Mutating a minibinder against a YbaK domain protein

The target was the YbaK/aminoacyl-tRNA synthetase-associated domain-containing protein from Sorangium cellulosum.

Target sequence: MGAAMADELVSHHVRGFARERPCDFESSDPGAVAGWLEGKLGYAVTVPAVSGARLLGARLCQIGETRTAALMYESGDKPLTVFVPPPGSDAATAARALAGRGVGCTRGPLGNAICARSVEQPVLAVAEVDVAALAPALGRP

Starting minibinder sequence: MEETERERKLREATRFIRSMFEVSPFDEEKRLFFKKLVAGPGGEDSLTDDQRFFIEVFEKLFEEDLAERAAAEQ

A model of the two together, with the target as the first chain:
Amino acid sequence: MGAAMADELVSHHVRGFARERPCDFESSDPGAVAGWLEGKLGYAVTVPAVSGARLLGARLCQIGETRTAALMYESGDKPLTVFVPPPGSDAATAARALAGRGVGCTRGPLGNAICARSVEQPVLAVAEVDVAALAPALGRP
Amino acid sequence: MEETERERKLREATRFIRSMFEVSPFDEEKRLFFKKLVAGPGGEDSLTDDQRFFIEVFEKLFEEDLAERAAAEQ
């Protein structure tokens, strides 16, 4: 994953949770969140199950020139963002490259974990935890 | 006993920022970079009230963390 993409993902993660209301759509129902996102963005979003994390809702963000779904979770009292980029975007390409055949991780510019999974739909997860904690949560039931 | 919205924002910001310090020690370079990431493309002249609040909490906690690390080295 290029440094610019990592910086942008971490920036969106931090700025999102810095908002007074982080979510544009607050719901713990994955179906409702997916429906809202598809209606706003025009591409299908599958809300991933993340072990030990509670879904808070979603917001819209712009990564580069591309409007992108950002799913917002709380995992063990810590903020977690899962970006679900549209097909063909640079972020989707970065997610597939980082994920490889399963779950792949790197450290972001603030020491955060950035992990990707490309099974079913490419996603990029960002949290202030050790990579050893985030990778299994993203790849395991 | 109910927490005000401002108290909740402070508690949540504090927890987020301390989590960042736990995963990586912050030096001056990382401090400046964090502020740049919070401000985004508009820079410090375009900070929202939420971003300004978040950076203010960060600055206070960074100074405390730096002081604690300095004391621990003694």

Every structure and binding effect here was predicted by computer rather than measured.

We began with M20Y/D50E, and predicted affinity fell sharply. In the binder's first helix, M20 had rested against target E128. Tyrosine also reached target V14, L110 and N112 and added hydrogen bonds, but binder F16 lost its contact with E128. In the third helix, E50 kept the same partners as D50, target R19 and E20. The larger ring may have crowded its neighbour, though the two mutations could not be separated.

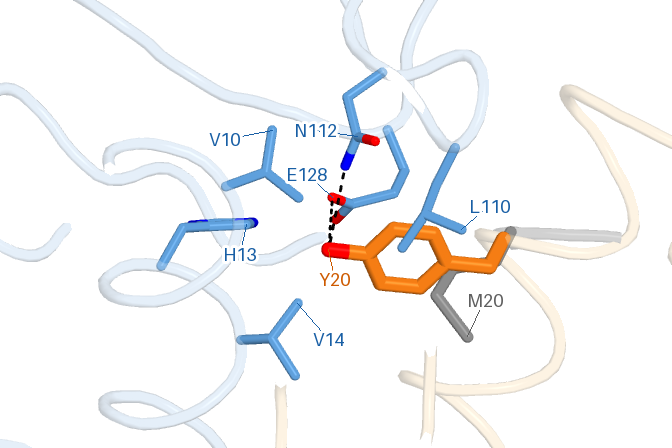
M20Y is shown with the old side chain in gray, the new one in orange, and target V10, H13, V14, L110, N112 and E128 in blue. Throughout, dashed lines are the polar contacts of just the one model drawn; a bond that most other predictions lack is treated as absent in the text.

Next came K9E, which ranked far lower than the parent sequence, meaning the best design so far. The first-helix lysine had only grazed target E20. Glutamate lay against that residue, bringing two negative charges together, so repulsion was the likely cause.

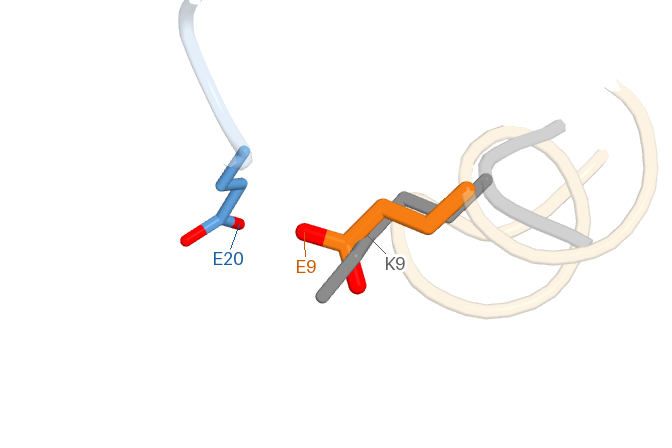
K9E is shown beside target E20.

E22D/K30S was expected to hurt binding. Binder E22 formed a salt bridge with target K78, and the shorter aspartate kept it. In the second helix, K30 had brushed target P109 and L110, while serine brushed only L110. Shortening either side chain might have loosened the fit, but these small differences did not settle it.

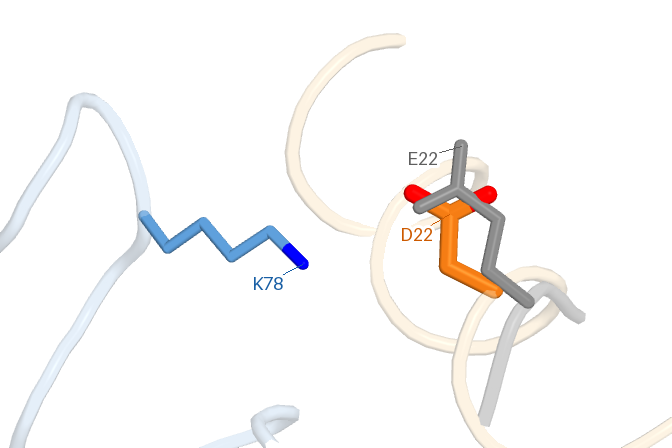
E22D is shown beside target K78.

With M20N/L37H, predicted affinity dropped steeply. Binder M20 had touched target E128, and L37, in the second helix, had sat against target S11 and L110. The design could not be placed reliably on the target, so its new contacts were unknown. Making two hydrophobic interface residues polar was a plausible cause.

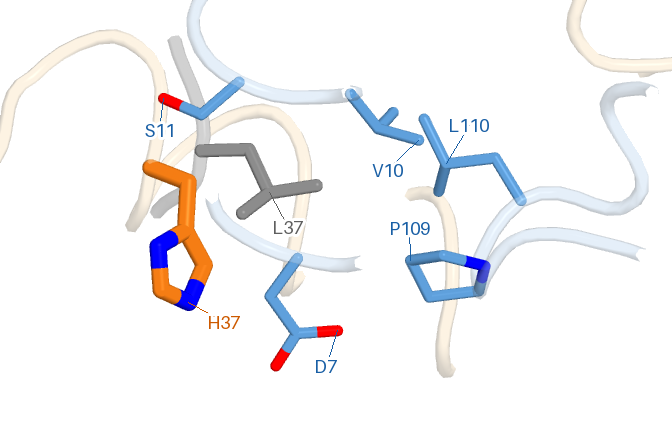
L37H is shown with the variant laid onto the earlier design's pose, near target D7, V10, S11, P109 and L110.

The E5R/F16M design ranked lower. At binder position 5, arginine turned a like-charge encounter with target E20 into a salt bridge, which would ordinarily be favorable. Further along the first helix, F16 had nestled among target H13, V14, F17, P79 and E128, and methionine no longer reached E128. Losing the broad, rigid ring may have outweighed the new charge pair.

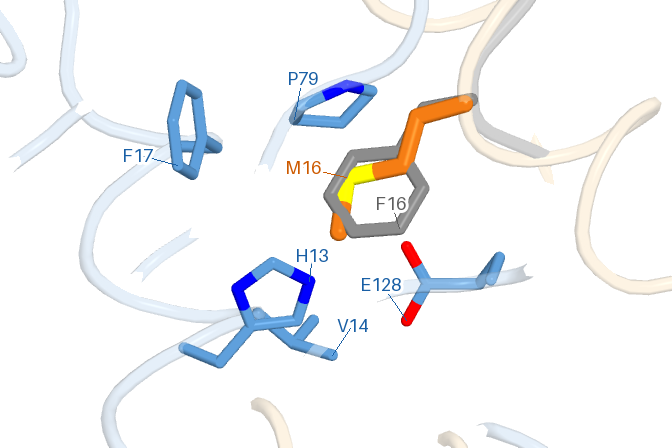
F16M is shown among target H13, V14, F17, P79 and E128.

F54V, on its own, was expected to hurt badly. This third-helix phenylalanine had leaned on target A18, and with valine no dependable binding arrangement emerged. The ring's bulk probably mattered, either for reaching the target or for holding the binder's helices together.

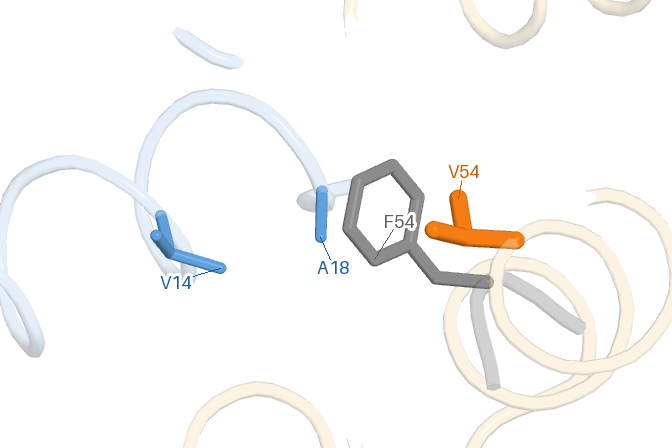
F54V is shown near target V14 and A18.

We then came to E12R, and predicted affinity rose. The glutamate, in the first helix, had made no lasting contact with the target, and arginine only skimmed target P22. The contacts did not explain the gain, although a more positive charge may have suited nearby acidic residues such as target E74. E12R became part of the parent sequence.

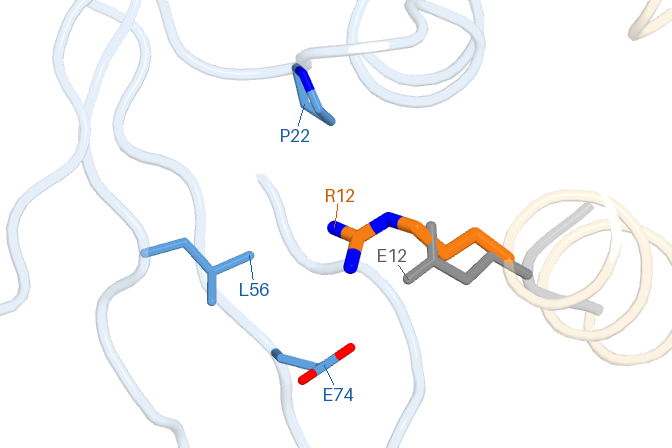
E12R is shown near target P22, L56 and E74.

V23A ranked lower than this new parent sequence. Late in the first helix, valine had covered target E128 and V129, whereas alanine reached only E128. Binder K9 also lost a contact with target E20. The valine's branches seemed to supply useful hydrophobic contact with V129.

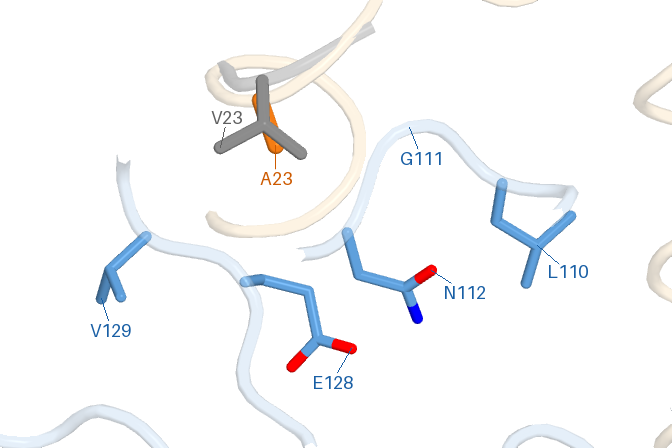
V23A is shown near target L110, G111, N112, E128 and V129.

For L37I/F54Q, the predicted loss of affinity was large. Isoleucine gave up leucine's contact with target L110, touched V14, and shifted the backbone hydrogen bond from target S11 to R15. At binder position 54, glutamine kept target A18 but lost V14. Other contacts moved too, with binder F16 leaving target F17. The result fitted a need for the ring at 54, though isoleucine may have shared the cost.

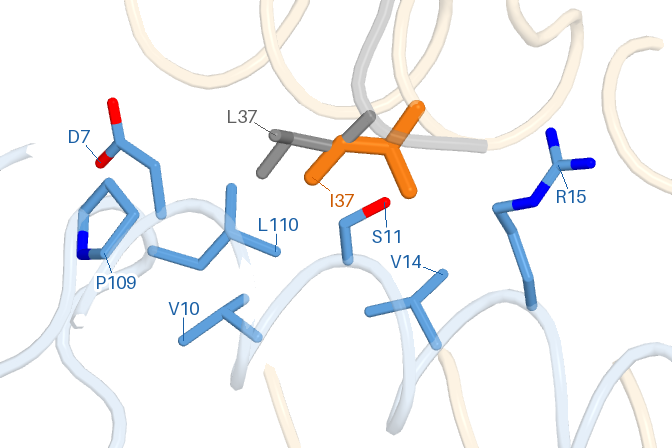
L37I is shown near target D7, V10, S11, V14, R15, P109 and L110.

F16Y/D50H was expected to hurt. Tyrosine gained a hydrogen bond to target H13 but lost contact with V14. Histidine at binder position 50 removed a like-charge pairing with target E20, along with the hydrogen bond to its backbone. Binder K9 also gained a salt bridge to E20. The new polar contacts apparently did not repay what was lost.

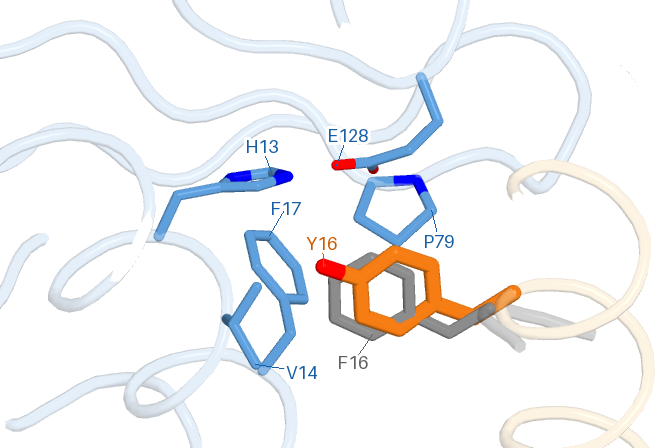
F16Y is shown among target H13, V14, F17, P79 and E128.

With F33L/K60R, the design ranked higher. In the second helix, F33 had touched target P109, and leucine lay against both P109 and L110. Binder V38 picked up target V14 as binder F34 let it go. Position 60, in the third helix, had no sustained target contact as lysine or arginine. A better fit by leucine was the more visible explanation, but neither mutation was tested alone. Both were carried forward.

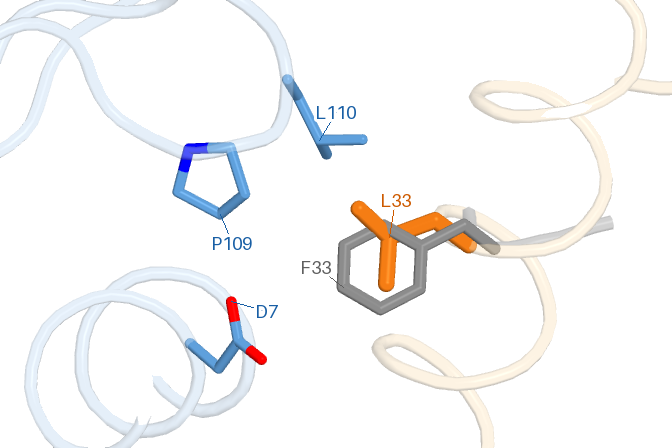
F33L is shown near target D7, P109 and L110.

Predicted affinity fell with S24E/L37A. Binder S24, in the loop after the first helix, had lightly touched target L110 and G111, and glutamate formed a salt bridge with target R107. Alanine at 37 kept target S11 but lost D7, V10 and L110, while binder L33 came away from target P109 and L110. That loss of hydrophobic packing could have accounted for the fall.

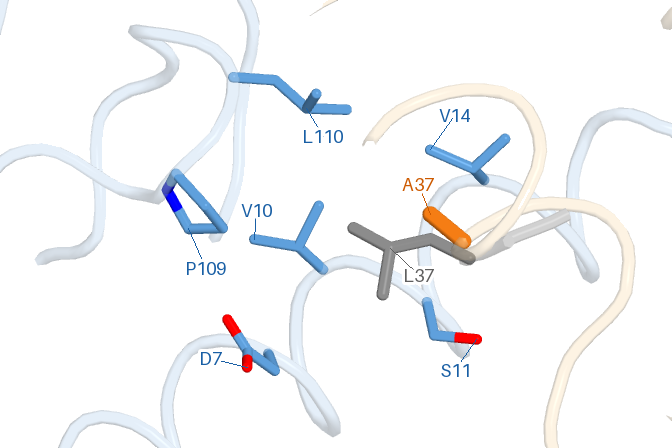
L37A is shown near target D7, V10, S11, V14, P109 and L110.

P41R left predicted affinity about the same. The proline, in a binder loop, had just grazed target R15. Arginine made a salt bridge with target E8 and a hydrogen bond to the backbone of target G64. Perhaps the cost of ordering a flexible side chain offset those bonds. The parent sequence kept its proline.

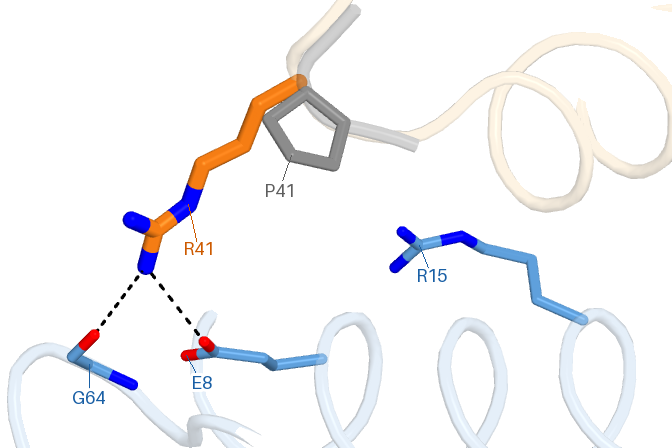
P41R is shown near target E8, R15 and G64.

S24F was expected to hurt binding. In place of serine's faint contact with target L110 and G111, the ring pressed against target R107 and G111. The added contact did not explain the loss, but the binder loop may have accommodated serine more easily.

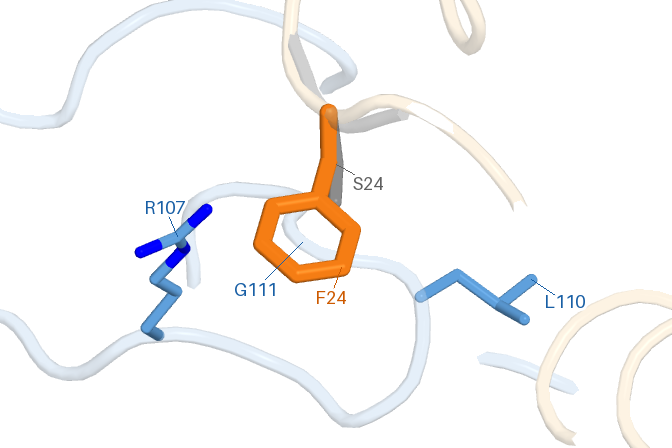
S24F is shown near target R107, L110 and G111.

The S24G/L37F design ranked lower. Glycine at 24 had no persistent contact with the target, while phenylalanine at 37 kept all of leucine's partners and added target P109. Glycine may have made the loop too flexible, or the ring may have fitted less comfortably. Either way, simply making position 24 smaller was no sure route to a gain.

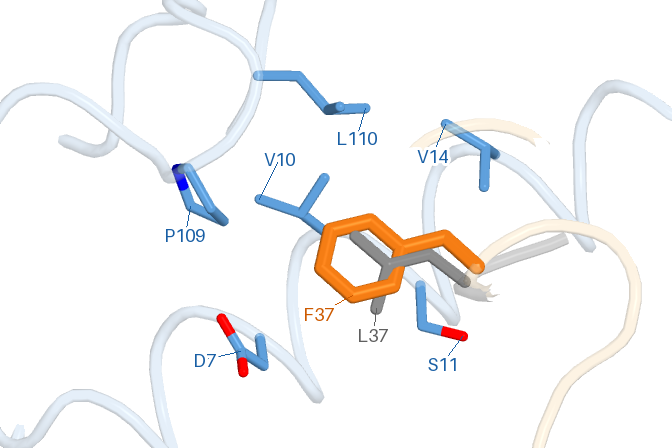
L37F is shown near target D7, V10, S11, V14, P109 and L110.

With K9R/F34L, predicted affinity rose. Binder K9 had been only just in reach of target A18, and arginine settled against target E20. In the second helix, leucine at 34 kept phenylalanine's contact with target L110. Binder M20 and F54 gained contact with target V14, and binder K30 with L110. A positive charge near E20 agreed with the K9E result, though the leucine may also have let the helices seat more closely. Both mutations were kept.

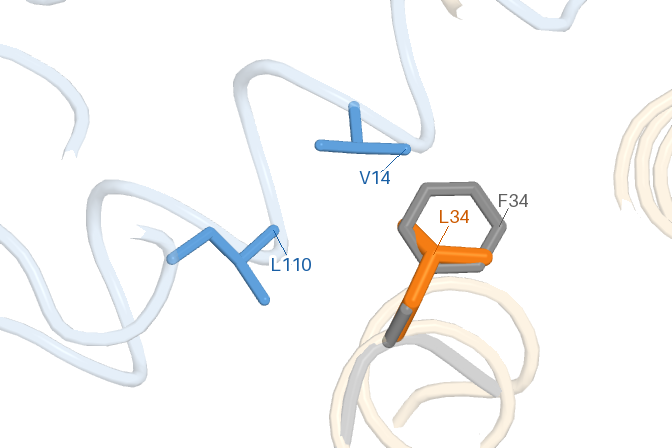
F34L is shown near target V14 and L110.

That left K9R/E12R/F33L/F34L/K60R as the best design overall. It ranked far higher than the start, and its interface was modelled with confidence.

Best sequence: MEETERERRLRRATRFIRSMFEVSPFDEEKRLLLKKLVAGPGGEDSLTDDQRFFIEVFERLFEEDLAERAAAEQ

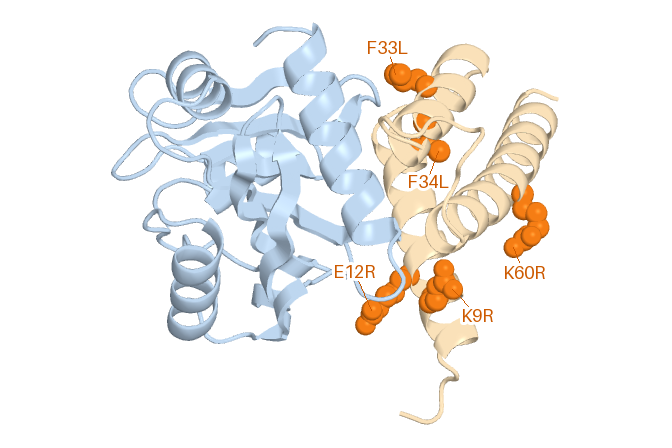
The whole final complex is shown with the target in pale blue, the binder in pale orange, and side chains that differ from the start as orange spheres.

So what did this target want? The predictions favored hydrophobic side chains of the right shape. Binder F16 lay among target H13, V14, F17, P79 and E128, with M20 against V14 and E128, V23 against E128 and V129, and F54 against V14 and A18. Binder F26 and leucines at 33, 34 and 37 gathered around target L110. The cases for F54 and V23 were the clearest, while support for F16, M20 and the leucines came from paired mutations.

Around that core, the predictions favored arginine at binder positions 9 and 12, the first facing target E20. They supported keeping serine at 24, and more tentatively binder E22 opposite target K78 and binder D50 bonded to the backbone of target E20. They argued against an acid at binder position 9, a bulky ring at 24, and shrinking 23 or 54. Designs that traded hydrophobic packing for an extra salt bridge or hydrogen bond repeatedly ranked lower.